A surface that mixes oily patches with charged side chains and exposed loops poses a chemical problem: a binder must cover the nonpolar parts while leaving polar groups with either water or a partner. Here that surface belongs to a calponin-homology (CH) domain-containing protein from Bilateria, and the binder is a 63-residue miniprotein that meets it with two helices. All structures and changes in binding described here come from computation, not from measurement.

Target sequence: MRAYTLSVLGKCTRDGGVPTDKDILEWANKKLSSNGKSSSIRSFQDRTISSASVVLDLIDTIKQGVVGIQLVKDDNSKEGKMDSAKYAITCGRKIGAGIYALPEDIVEVKPKMVMTVFACLMAQDFKMHSLI

Starting binder: QSLAERVMEFAFNILEEVLEEYRAEEKKNPGDKELRERNAARFRFYMQQFAEEIKRAREEDNQ

This is the structural model for those sequences.
Amino acid sequence: MRAYTLSVLGKCTRDGGVPTDKDILEWANKKLSSNGKSSSIRSFQDRTISSASVVLDLIDTIKQGVVGIQLVKDDNSKEGKMDSAKYAITCGRKIGAGIYALPEDIVEVKPKMVMTVFACLMAQDFKMHSLI
Amino acid sequence: QSLAERVMEFAFNILEEVLEEYRAEEKKNPGDKELRERNAARFRFYMQQFAEEIKRAREEDNQ
Repeated sequence: MRAYTLSVLGKCTRDGGVPTDKDILEWANKKLSSNGKSSSIRSFQDRTISSASVVLDLIDTIKQGVVGIQLVKDDNSKEGKMDSAKYAITCGRKIGAGIYALPEDIVEVKPKMVMTVFACLMAQDFKMHSLI
Repeated sequence: QSLAERVMEFAFNILEEVLEEYRAEEKKNPGDKELRERNAARFRFYMQQFAEEIKRAREEDNQ
């Protein structure tokens, strides 16, 4: 079982390397603070990620009006966290981000898959607000 | 290479690492058919999402 489709897109073109995990983390926290959000993450293992609220906040900073009031029964329950994670992925895709993660990856705080969520949101943010 | 392309490369590299972890897990548990089926289902989901992004990006280029 191989990700051969991705190898076609992974061609080395030149110049810039891929962003580091530190680059993505710093972007996320700066984006949140610059747009009036009180949330931040210390790392991609930060347990506060499991509620998906920081992901929803970040999406809201990228494109306002997409994240609405969600029906959340209990932010600390597994069911509530799963609902919020599913909503976060839906909203991320709605703004055009290429989200690859399962909701379980967010709720369980799977660091590698969580990092891909933030990276894809960063890419969408730059696409929408950058001249690159 | 644009920043968006670099981020896609980053995400691809991470998915490769996850797949290597799945292979290692399956090697440690060679008789666990449920583990292999779960990992295969997650892998198919991840690859389906990436393929949809490629299609979307190509459609934007055509418009």

Every swap is made in the binder, and each mutant is compared with the best design so far.

What happens when R23E reverses a charge on the binder's first helix?

Result: Computed binding is essentially unchanged. Neither arginine nor glutamate at this position keeps a steady contact with the target, which probably explains the indifference to charge, although the binder does shift in the model. The starting design stays in place.

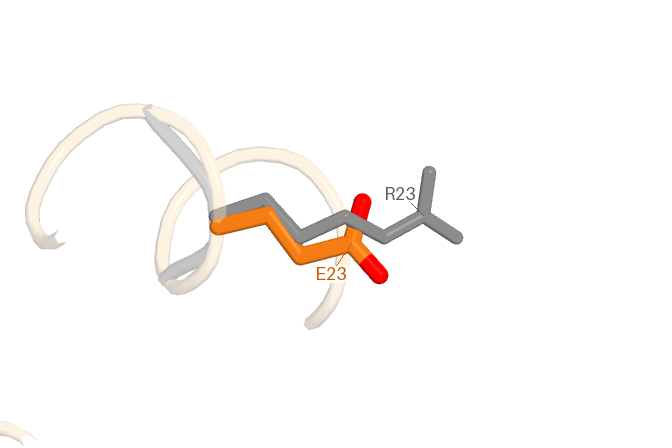
The R23E swap, with no target residue near enough to draw; close-ups show the old side chain in gray, the new one in orange and target residues in blue. Only one of the repeated predictions is pictured each time, with dashes for its possible hydrogen bonds; the discussion ignores those that don't recur across predictions.

How does the same reversal fare on the second helix, as R42E?

Result: The swap is predicted to destabilize the complex greatly. The binder's Arg42 lies against the target's Leu102, whereas the glutamate mutant cannot be placed with confidence. Arginine offers a long hydrocarbon stem and a positive tip, and glutamate may give up something useful on both counts. Arginine is retained.

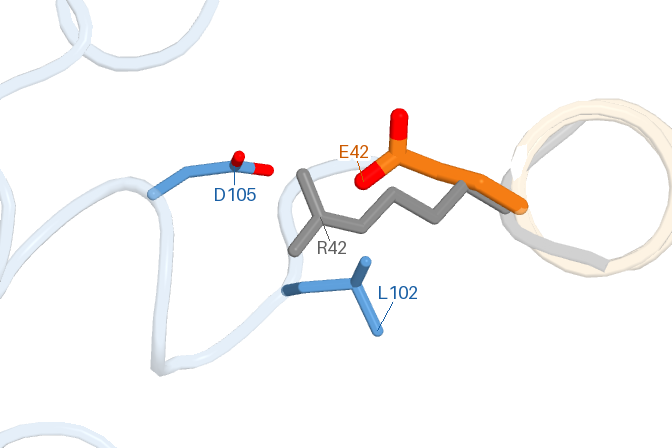
R42E beside the target's Leu102 and Asp105.

What does A11D, which puts an acid on the first helix, do to binding?

Result: Computed binding goes down. The binder's Ala11 rests on the target's Tyr100, and the model finds no reliable arrangement with aspartate there. A carboxylate is costly to pull out of water, so it may be a poor fit against this aromatic ring. Alanine stays.

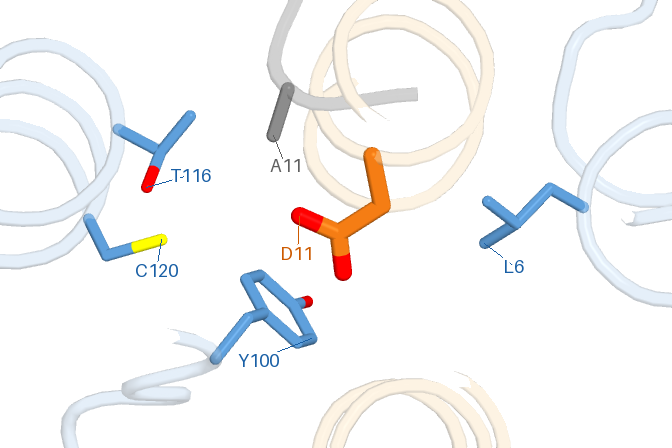
A11D with the target's Leu6, Tyr100, Thr116 and Cys120.

What follows when Y46R trades an aromatic ring on the second helix for a positive side chain?

Result: This mutant is expected to reduce affinity sharply. The binder's Tyr46 touches the target's Ala101, Leu102 and Met113 while hydrogen bonding to Asp105. Arginine could in principle pair with that aspartate, but its binding mode remains uncertain, and a flexible chain probably cannot reproduce a flat ring with a precisely placed hydroxyl. The swap is dropped.

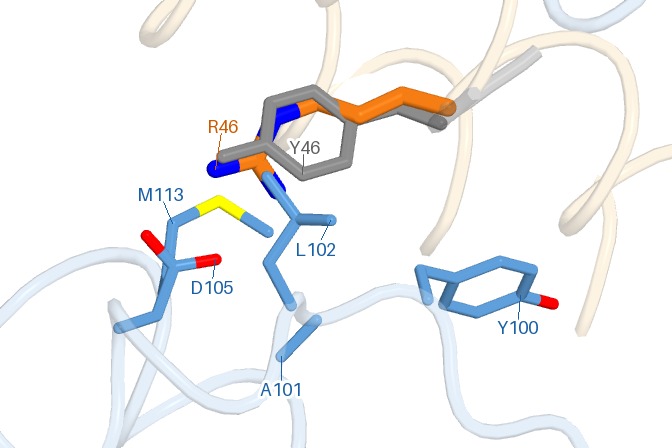
Y46R among the target's Tyr100, Ala101, Leu102, Asp105 and Met113.

How does the complex respond to a small, neutral side chain in R42S?

Result: Computed binding falls steeply. Serine is probably too short to replace the contact between the binder's Arg42 and the target's Leu102, and again no dependable structure emerges. Since serine carries no charge, repulsion alone cannot account for the sensitivity of this position. The starting design remains the reference.

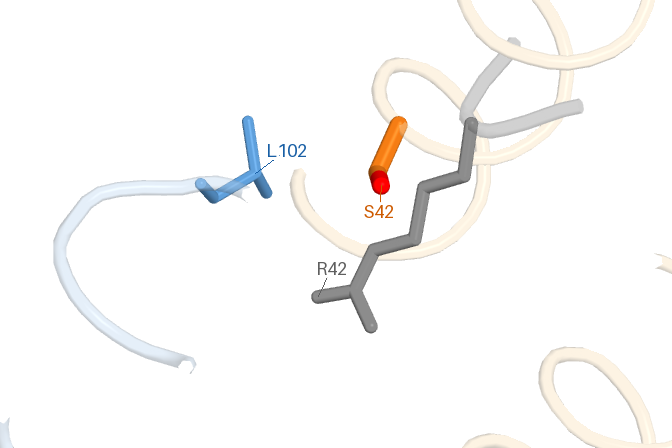
R42S next to the target's Leu102.

What is the effect of F45H, a smaller and more polar ring on the second helix?

Result: The swap is expected to enhance affinity. Both phenylalanine and histidine lie against the target's Leu102, so that contact does not explain the gain. One possibility is that histidine, which keeps a flat face but adds nitrogens able to hydrogen bond, better suits a loop with exposed backbone. This mutant becomes the best design so far.

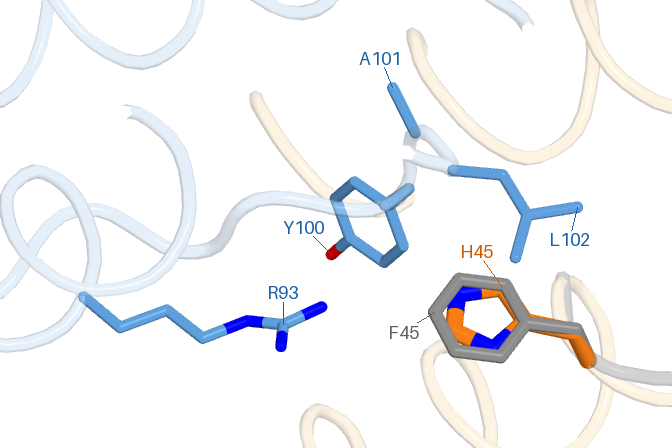
F45H with the target's Arg93, Tyr100, Ala101 and Leu102.

What happens when I14Q places an amide in the middle of the first helix?

Result: The complex is predicted to be strongly destabilized. Glutamine still reaches the target's Lys112 and Thr116, as isoleucine does, but the binder shifts. Its Leu3, Phe10 and Tyr46 lose packing against the target's Ala123, Ala119 and Asp105, respectively, while its Val7, Ala11 and Tyr46 pick up Ala119, Thr116 and Tyr100. A branched, nonpolar side chain seems to seat this helix better, even between polar neighbors. Ile14 is kept.

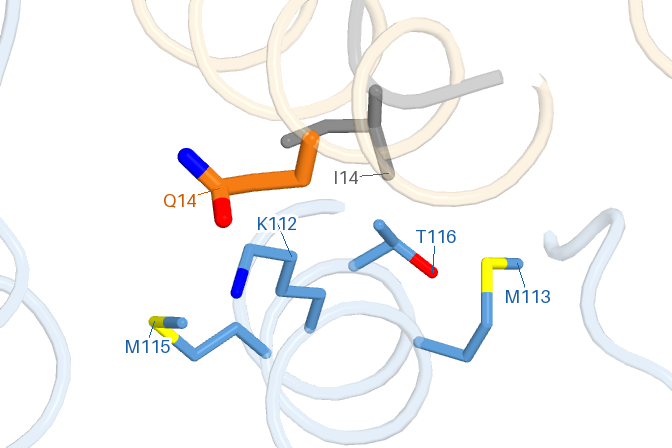
I14Q facing the target's Lys112, Met113, Met115 and Thr116.

What comes of adding a hydroxyl through A11S?

Result: Predicted affinity holds about level. Serine keeps alanine's contact with the target's Tyr100 and adds a hydrogen bond to it. Elsewhere, gains such as the binder's Leu15 reaching Tyr100 come with losses such as its Glu53 leaving that ring. The new bond may only repay the cost of taking a hydroxyl out of water. The swap is not adopted.

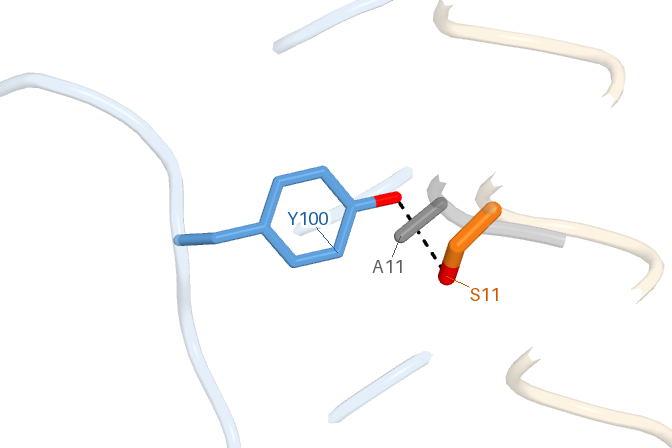
A11S against the target's Tyr100.

How does R42H perform, with a ring in place of the long basic chain?

Result: Computed binding drops heavily. In the best design so far, the binder's Arg42 touches the target's Leu102 and forms a salt bridge with Glu108, despite the nearby positive charge of Lys110. Histidine, shorter and mostly neutral, yields no trustworthy placement. Together with the glutamate and serine mutants, this suggests a need for arginine's reach, its charge or both, and Arg42 stays.

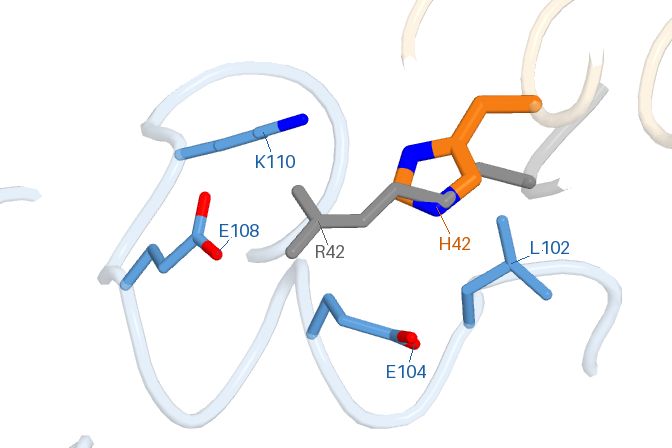
R42H near the target's Leu102, Glu104, Glu108 and Lys110.

What does E53D do by shortening an acid on the second helix by one carbon?

Result: It is predicted to stabilize the complex substantially. Glutamate lies against the target's Gly98 and Tyr100, while aspartate gives up Gly98 and gains a hydrogen bond to Tyr100. The shorter chain plausibly holds its carboxylate at a better distance, with less flexibility to lose. On the first helix, the binder's Arg6, Val7 and Phe10 gain contacts with the target's Gly17, Ala119 and Pro19, respectively, although its Val18 leaves Met113. E53D joins F45H in the best design so far.

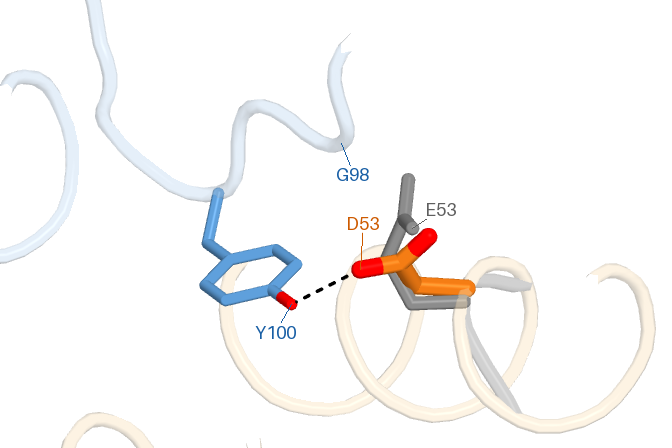
E53D with the target's Gly98 and Tyr100.

What happens when A11N is added to this design?

Result: A large reduction in affinity is expected. Asparagine keeps the contact with the target's Tyr100, adds a hydrogen bond involving backbone and reaches Thr116. However, the binder's Asp53 loses both its packing and its hydrogen bond with Tyr100, turning to the target's Arg93 and Gly98, and the binder's Val7 leaves Cys120. In this model, the new contacts appear to come at the expense of more valuable ones. Alanine is retained.

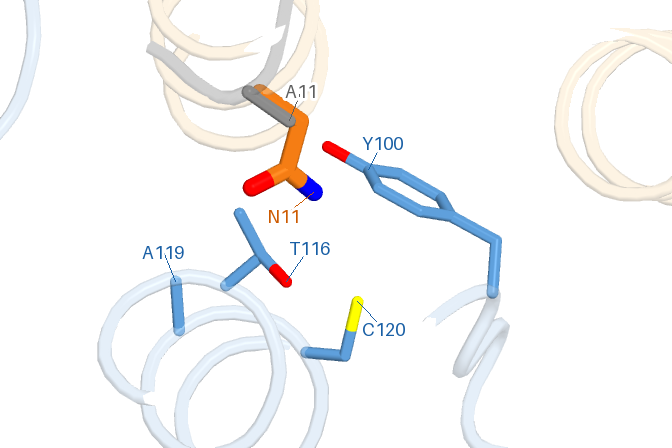
A11N among the target's Tyr100, Thr116, Ala119 and Cys120.

How much does it matter when Y46F removes a single hydroxyl?

Result: Computed binding goes down sharply. The binder's Tyr46 fits against the target's Leu102, Asp105 and Met113 and hydrogen bonds to Asp105. Phenylalanine keeps the ring but cannot make that bond, and its complex is not modelled with confidence. Read alongside Y46R, this suggests that the site needs ring and hydroxyl together, so tyrosine stays.

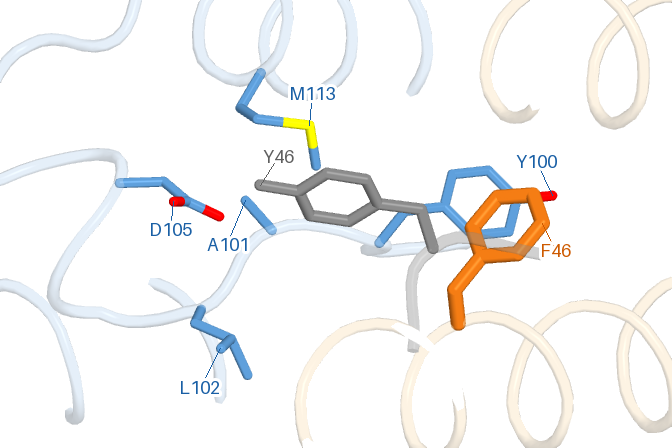
Y46F with the target's Tyr100, Ala101, Leu102, Asp105 and Met113.

What is the consequence of V7K, a long, charged side chain early in the first helix?

Result: The swap is predicted to destabilize the complex severely. The binder's Val7 sits on a compact, nonpolar patch formed by the target's Ala119, Cys120 and Ala123. With lysine, the binder docks differently and the new side chain hydrogen bonds to the target's Tyr100 instead. The patch probably has neither room for lysine nor a partner for its charge. Valine is kept.

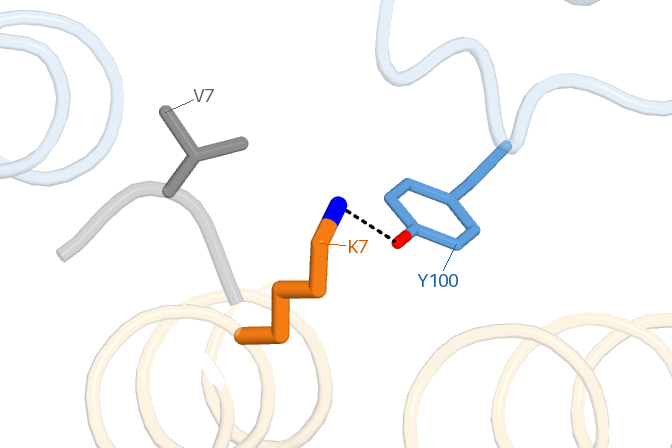
V7K and the target's Tyr100.

How does L3F fare, with an aromatic ring near the binder's amino terminus?

Result: Computed binding goes up. Leucine touches the target's Ala123 and Phe126, and phenylalanine keeps both while extending to Leu9, Cys12 and Met122. The larger ring seems to fill this hydrophobic pocket more completely, outweighing a lost contact between the binder's Val7 and the target's Cys120. L3F is carried forward with F45H and E53D.

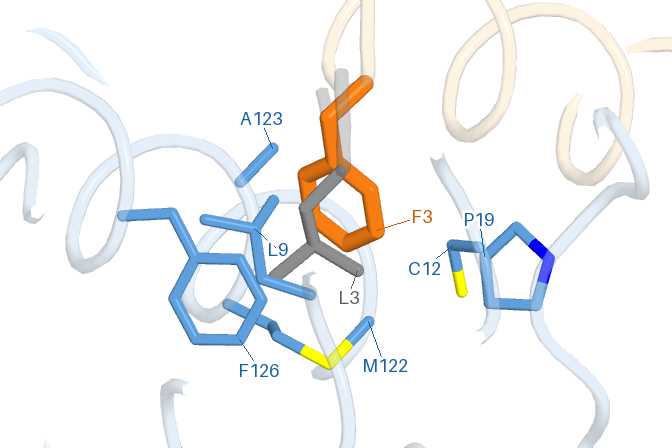
L3F among the target's Leu9, Cys12, Pro19, Met122, Ala123 and Phe126.

What does E5M do by exchanging a charge on the first helix for a nonpolar chain?

Result: It is expected to reduce affinity. Neither residue makes a lasting contact with the target, so the interface offers no direct explanation. Glutamate may help the binder's own helix or its overall charge balance, but that is conjecture. The swap is set aside.

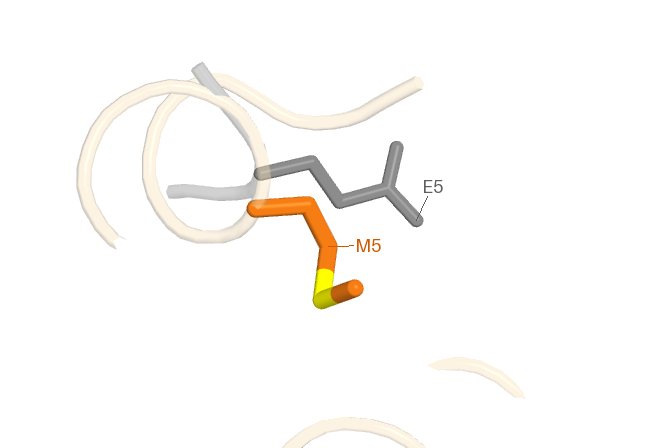
E5M, with no target residue close enough to be shown.

How does A11N behave now that the binder carries Phe3?

Result: Computed binding barely moves. Asparagine touches the target's Tyr100 and Thr116, this time without the backbone hydrogen bond or the rearrangement of the binder's Asp53. Phe3 may steady the helix enough to accommodate it, or the earlier loss may partly reflect variation between predictions. The cost of asparagine is therefore not fixed, but neither mutant shows a benefit, and Ala11 remains.

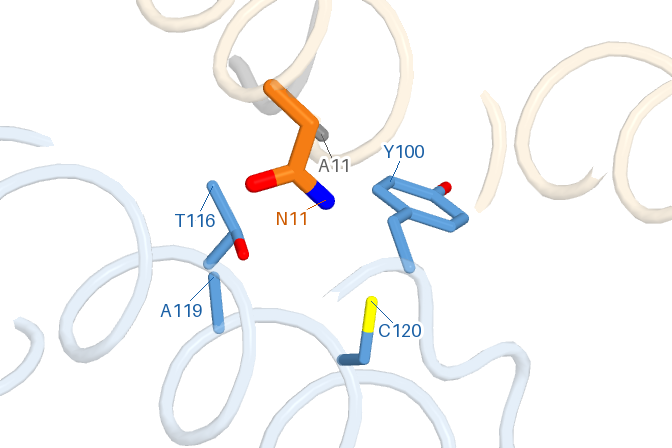
A11N in the Phe3 design, with the target's Tyr100, Thr116, Ala119 and Cys120.

The best design overall combines L3F, F45H and E53D. It is predicted to bind much more strongly than the starting design, and its interface is modelled with confidence.

Final binder: QSFAERVMEFAFNILEEVLEEYRAEEKKNPGDKELRERNAARFRHYMQQFAEDIKRAREEDNQ

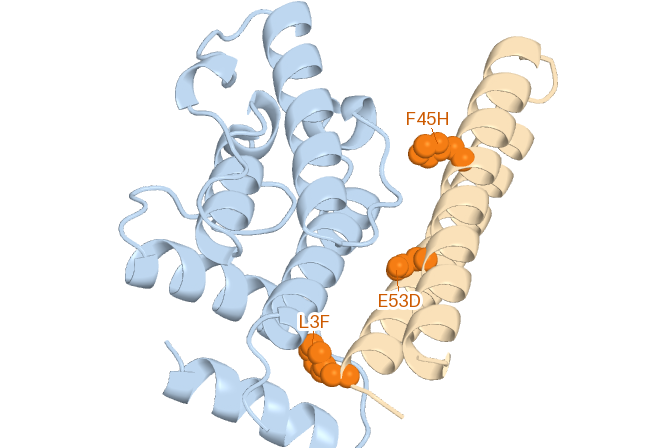
The whole final complex, with the target in pale blue, the binder in pale orange and the side chains that differ from the start as orange spheres.

On the binder's first helix, the predictions favor nonpolar side chains sized to their sites: a large ring at position 3 for the pocket by the target's Met122 and Phe126, compact valine at 7 over Ala119 and Ala123, and isoleucine at 14 against Lys112 and Thr116. Position 11, beside the target's Tyr100, does well with alanine and tolerates serine. The binder's Phe10 also covers nonpolar surface, and its Glu17 and Glu21 pair with the target's Lys112, though no swap tests these.

On the second helix, the predictions favor side chains that combine packing with a well-placed polar group. Arg42 meets the target's Leu102 and Glu108, and Tyr46 bonds to Asp105. In the final model, His45 hydrogen bonds to the backbone of the target's Tyr100, while the short acid Asp53 also bonds to that residue. The predictions argue against charge at binder positions 7 and 11, an amide at 14, shorter replacements for Arg42, loss of either ring or hydroxyl at 46, and new contacts that displace Asp53 from the target's Tyr100.